Mutating a nanobody against a Bacillales ABM domain-containing protein

Target, an ABM domain-containing protein from Bacillales: MTNLVNNAILKAKAGHEEQLKAELVKMLEPSRNESGCIQYTLHESIEPGVFVFYEIWEDEAALEFHMNTPHFKSYRENIASLVDSREAFRLHKVEQ

Starting nanobody, numbered sequentially along the chain: QVQLVETGGGLVQPGGSLRLSCTASGFPVNKHGMNWVRQAPGKGLEWLSRIFAHSGSTKYADSVKGRFTISRDNAKNTLYLQMNSLQPDDTAVYFCARRGAPGPNLIEGLDSWGQGTQVTVSS

Co-folded model of the target and the binder:
């Protein structure tokens, strides 16, 4: 079993970029306090309105727990009207 | 059977150093998140540090960051806590504990605990 990387990429609707960013920032502390969270980092792209969560979870059970937390559910509800798209990819590091 | 045994506690003067060991049996230490937690006299549990499964990434409570170092030796199936710059407020029973289920905070979901080792910092 290996640690699990998850990338979530969010594109804001035009005019909602700062509102989306504010909602995404709220995820940082509660997610980092989860016992299975190794890393939870928010990046803003040099392209306006694009944000990326870079997450490392101890295992898949940790990520599944995260997606069922109240803070995750609230975030998904609160951003629904702010985003053009959200994609998430579960990843393993390619070595070499 | 899952078992965790702490050793290395004792009496130390302020400013001193001590290394705790936690020998695990029944599971490999590198396949579970492993933790140090302490309980000072008359107080609740305080989570101190975690070394995560596989990668060995580490995390520390602010109260010990920079002074304590968690590590593991997978060949000996042993977890360590190097404690430097010890002060009287570090006096506590120190436990090692294994993460079982994921949880909303750093202590919830610890499923296996050692019996603890006493650390006393006193002049």

All structures and binding effects here are computed, not measured.

Step 1. P104L is predicted to bind better. In the binder's CDR3, P104 rests against target F65; leucine keeps that contact and also reaches target T69, so its longer nonpolar side chain probably covers this patch more fully. Binder R99 shifts its packing from target E58 to S35. The variant becomes the working design.

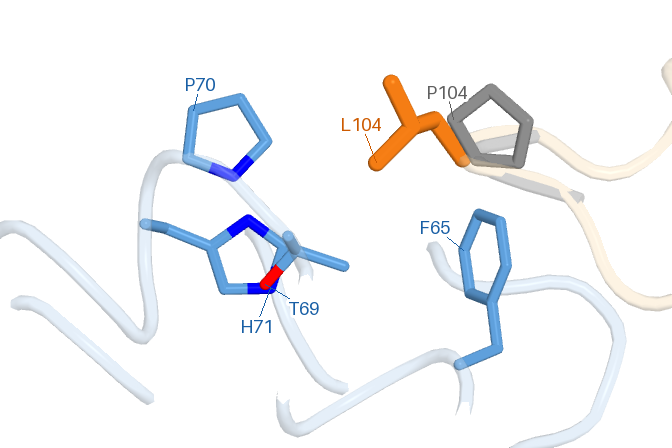
P104L beside target F65 and T69, with the old side chain gray, the new one orange and target residues blue. The close-ups each come from a single predicted structure, whose polar contacts are dashed; a bond that most other predictions lack is treated as absent in the text.

Step 2. Predicted affinity for the G103Y variant stays about the same. G103, in CDR3, hydrogen-bonds to target S35 through its backbone. Tyrosine preserves those bonds and its ring adds no contact, though binder R99 regains packing against target E58. Glycine stays.

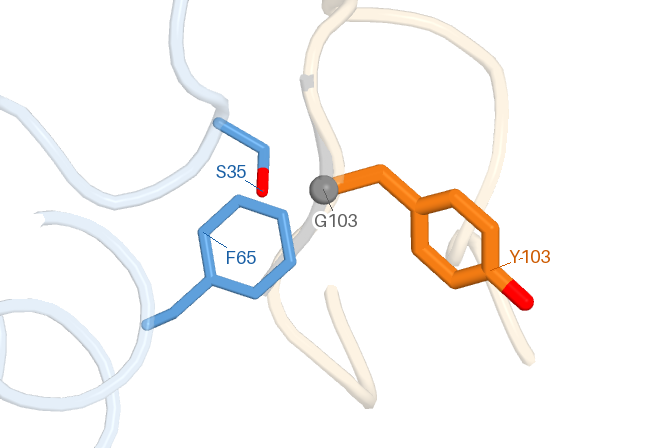
G103Y near target S35 and F65.

Step 3. Given L106D, binding is expected to be greatly improved. L106, in CDR3, only grazes target N33, E34 and S35, and aspartate only grazes N33 and S35. Binder F52 gains target G36, while binder P102 loses target A61. These contacts do not explain so large a gain, though a small charged residue may suit this polar edge better than leucine. L106D is carried forward.

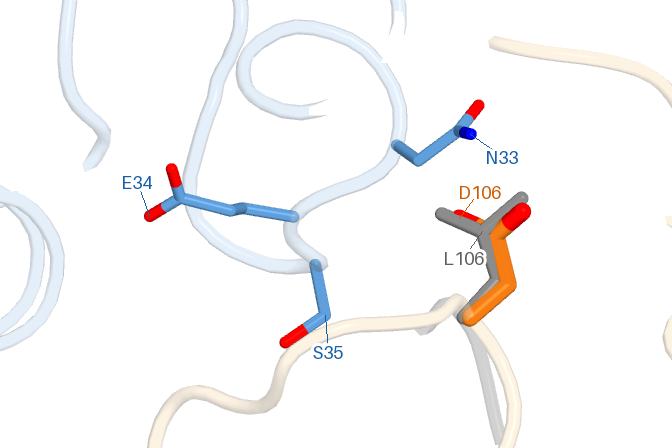
L106D beside target N33, E34 and S35.

Step 4. As far as predicted binding goes, R50T+G103L is strongly detrimental. Binder R50, in CDR2, and G103 both hydrogen-bond to target S35 beforehand. The variant cannot be placed reliably on the target, so its contacts are unknown, and this step cannot separate the two mutations. Neither is kept.

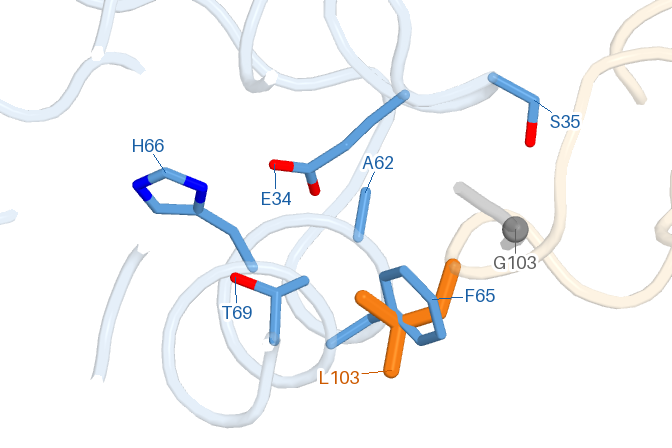
G103L near target S35 and F65, with the variant laid onto the earlier pose.

Step 5. With F52A, the binder's computed affinity falls sharply. F52, in CDR2, lies against target G36, C37, I38 and E58. No dependable binding arrangement emerges for the variant, which suggests that a methyl group cannot replace the ring's broad packing surface. F52 stays.

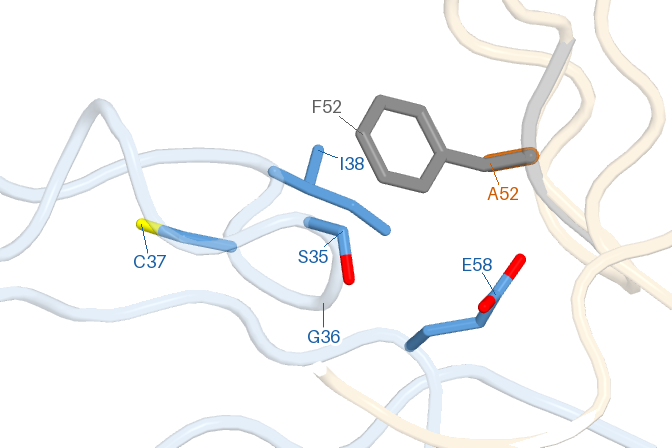
F52A near target G36, C37, I38 and E58, with the variant overlaid on the earlier pose.

Step 6. G103L against the target: strongly unfavorable in the prediction. Leucine alone is therefore enough to do harm, although the backbone bonds to target S35 persist. The contacts leave the loss unexplained, and bulk alone is a poor explanation given the earlier tolerance of tyrosine. The working design is unchanged.

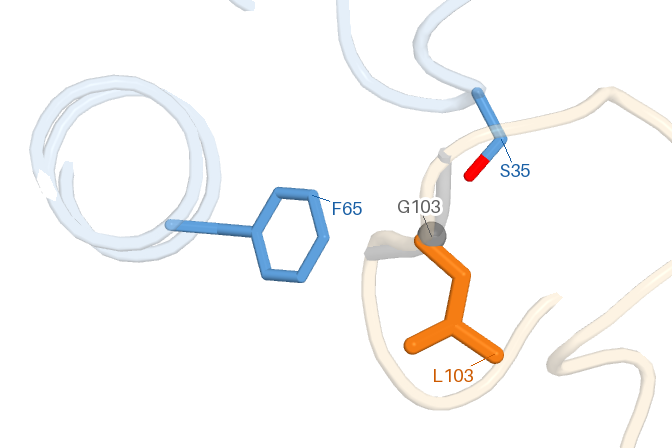
G103L beside target S35 and F65.

Step 7. For F52V+R99K, the predicted call is far worse. Valine holds target I38 and E58 but gives up G36 and C37. In CDR3, lysine keeps arginine's salt bridge to target E58 but not the one to D59. Binder G33 and A53 lose their backbone bonds to the target, and new links from binder R50 and K59 evidently do not compensate. Either mutation could be responsible, and both are dropped.

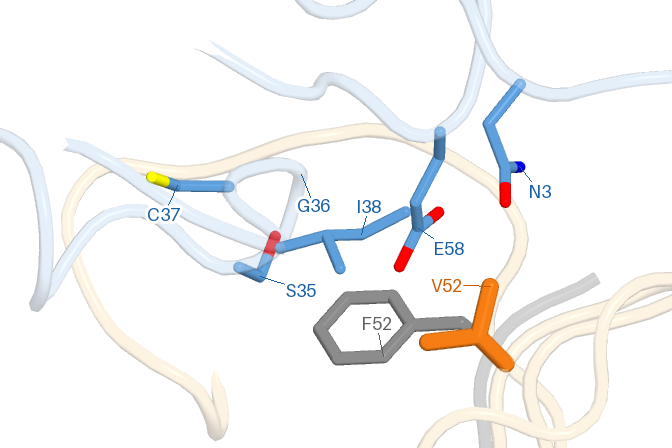
F52V near target G36, C37, I38 and E58.

Step 8. Predicted affinity for the R50K+H54Y variant goes up. Lysine retains the hydrogen bond to the target S35 backbone, without arginine's packing. Tyrosine, also in CDR2, lies along target M1, T2 and N3 as histidine does. Binder K59 moves its hydrogen bond from the target R32 backbone to that of C37, binder R99 trades its salt bridge with target E58 for a hydrogen bond to S35, and binder P102 recovers target A61. The gain may come from this wider adjustment and cannot be assigned to either mutation. Both enter the working design.

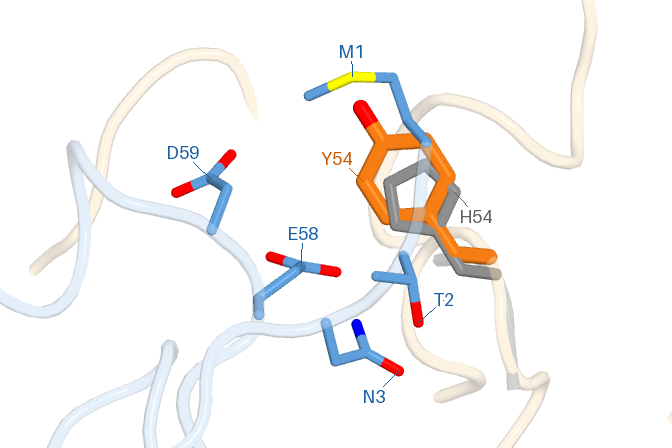
H54Y beside target M1, T2 and N3.

Step 9. Given G103I, expected binding is greatly diminished. The backbone bonds to target S35 again survive, but binder R99 loses its hydrogen bond to that serine. Branched aliphatic side chains may fit this loop less easily than glycine or a flat ring, although tyrosine was tried in an earlier working design. G103 remains.

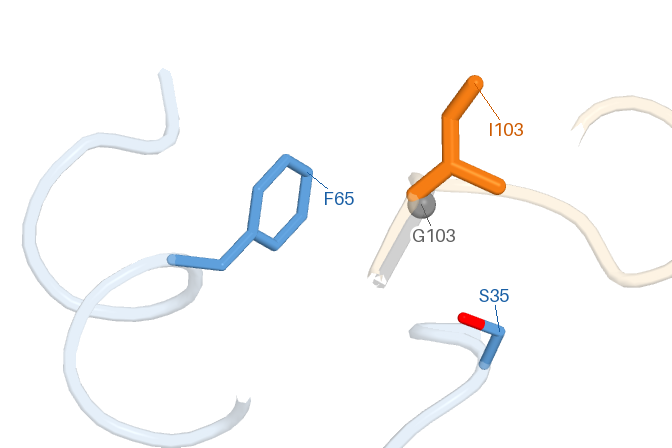
G103I near target S35 and F65.

Step 10. For modelled binding, S55M is about neutral. S55, in CDR2, hydrogen-bonds to target N3 through both backbone and side chain. Methionine keeps the backbone bond and replaces the other with packing, apparently an even trade. Serine is retained.

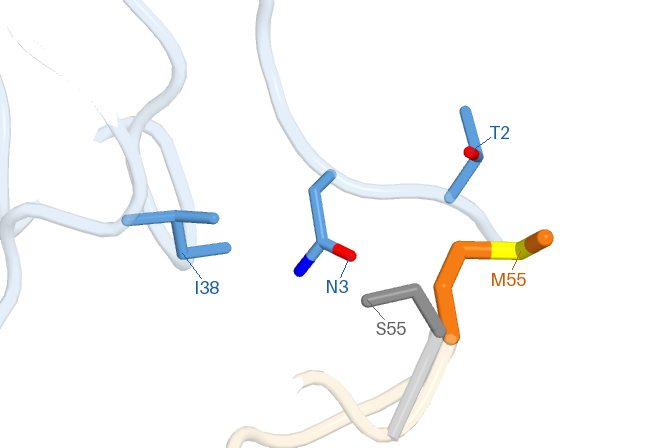
S55M near target T2, N3 and I38.

Step 11. Y54Q modifies the binder, and its predicted affinity falls. Tyrosine spans target M1, T2 and N3, whereas glutamine contacts only M1. Binder K59 gains a bond to the target I38 backbone, but binder G33, F52 and A53 lose contacts with target E58, C37 and N3, respectively. The ring may help seat its neighbors, and Y54 stays.

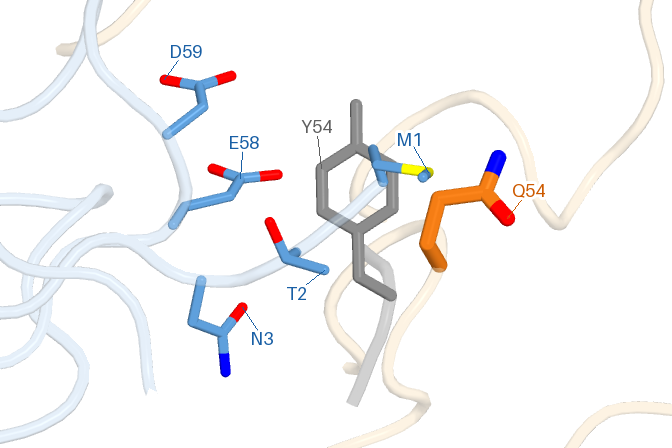
Y54Q beside target M1, T2 and N3.

Step 12. Y54L against the target: predicted to be strongly unfavorable. Leucine also reaches only target M1, and the same contacts from binder G33, F52 and A53 disappear. Hydrophobicity alone thus seems insufficient; a flat aromatic face probably fits the target's N-terminus better. The mutation is set aside.

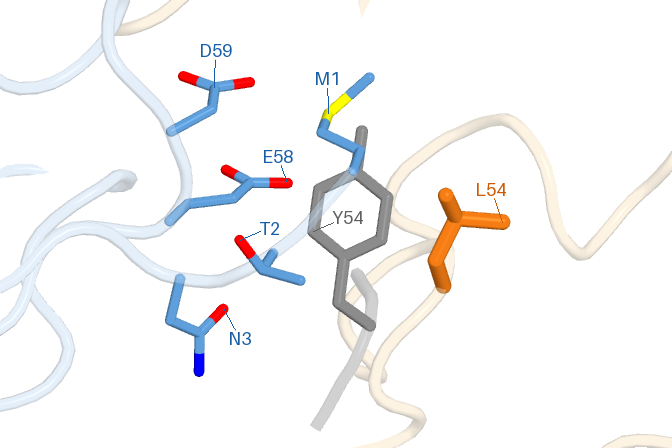
Y54L beside target M1, T2 and N3.

Step 13. For N105G, the call is far worse predicted binding. N105, in CDR3, only brushes target N33 and S35, and glycine brushes S35 alone. Yet binder Y54, R99 and L104 lose packing against target N3, S35 and T69, respectively, even as R99 regains its salt bridge to target E58. Glycine's flexibility may unsettle a loop that asparagine helps shape. N105 is kept.

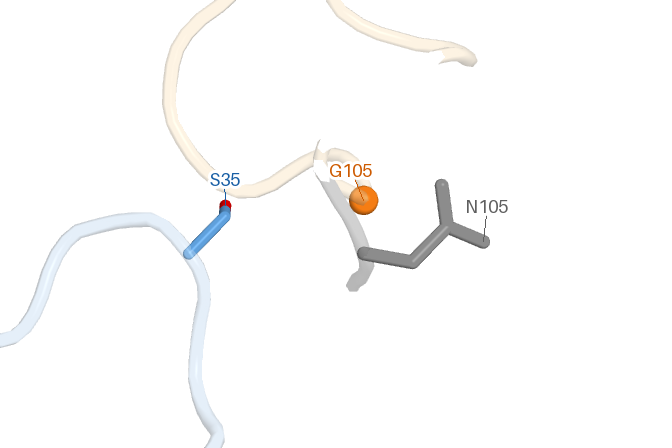
N105G near target S35, with the old binder laid onto the new pose.

Step 14. Predicted affinity for the G33K+A53Y variant drops steeply. In CDR1, lysine replaces glycine's backbone bond to target E58 with packing there and salt bridges to E58 and D59. Tyrosine loses alanine's backbone bonds to target N3 and E58 and merely skims D59. Binder K50 gains a salt bridge to target E58, but binder F52 and S55 lose contacts. Added bulk plausibly prevents close backbone approach, outweighing the new charge pairs. Neither mutation is adopted.

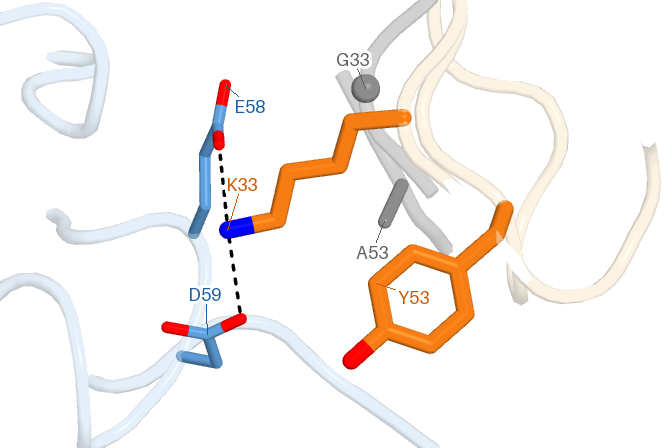
G33K+A53Y near target E58 and D59.

Step 15. Given G33Y+Y54G, much weaker binding is expected. Y33 leans on target E58 without glycine's backbone bond, and G54 has no lasting contact where tyrosine covered the target's N-terminus. Binder F52 loses target G36 and C37, and binder A53 its bond to target N3, while binder R99 and D106 gain contacts. Crowding at 33, the missing ring at 54, or both may be responsible. The working design stands.

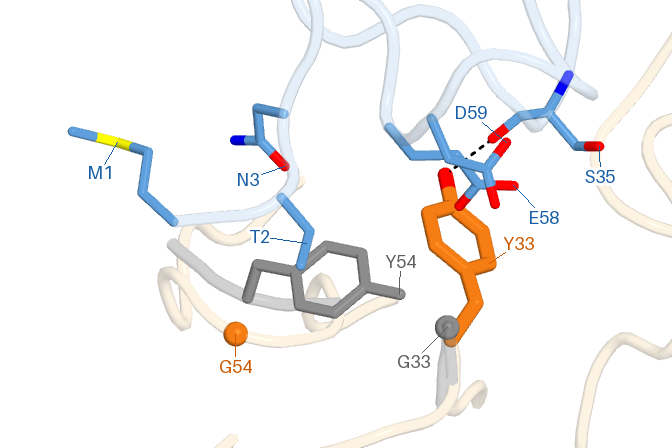
G33Y+Y54G near target M1, T2, N3 and E58.

Step 16. As far as computed binding goes, F52E is strongly detrimental. The variant has no reliable placement from which to read contacts. Glutamate removes the ring covering target G36, C37 and I38, probably the same problem as with alanine, and may also repel target E58. F52 is retained.

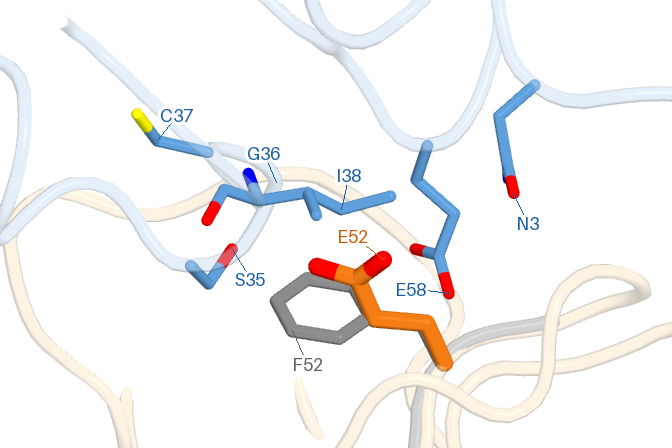
F52E near target G36, C37, I38 and E58, with the variant superimposed on the earlier pose.

The best design overall is P104L+L106D+R50K+H54Y, predicted to bind far better than the start, with a confidently modelled interface: QVQLVETGGGLVQPGGSLRLSCTASGFPVNKHGMNWVRQAPGKGLEWLSKIFAYSGSTKYADSVKGRFTISRDNAKNTLYLQMNSLQPDDTAVYFCARRGAPGLNDIEGLDSWGQGTQVTVSS

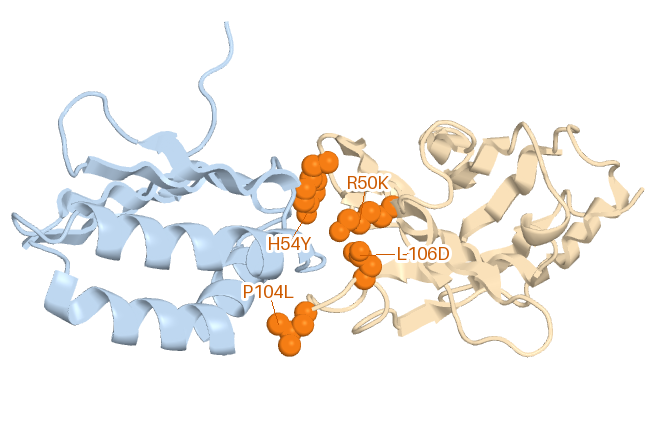
The final complex, with the target pale blue, the binder pale orange and side chains that differ from the start as orange spheres.

Against this target, the predictions favor aromatic residues in the binder's CDR2: F52 over target G36, C37, I38 and E58, and Y54 along the target's N-terminus. They favor keeping binder G33 and A53 small, with their backbones bonded to target E58, although both were changed only in double mutants. Lysine or arginine at binder position 50 reaches the target S35 backbone, and position 55 accepts serine or methionine.

In CDR3, the favored arrangement has R99 and the G103 backbone holding target S35, with P102 and a nonpolar L104 around target F65. Asparagine at binder position 105 and aspartate at 106 matter despite their faint contacts. The predictions argue against removing the rings at binder positions 52 and 54, placing leucine or isoleucine at 103 or glycine at 105, and adding bulk that gains salt bridges at the expense of backbone hydrogen bonds.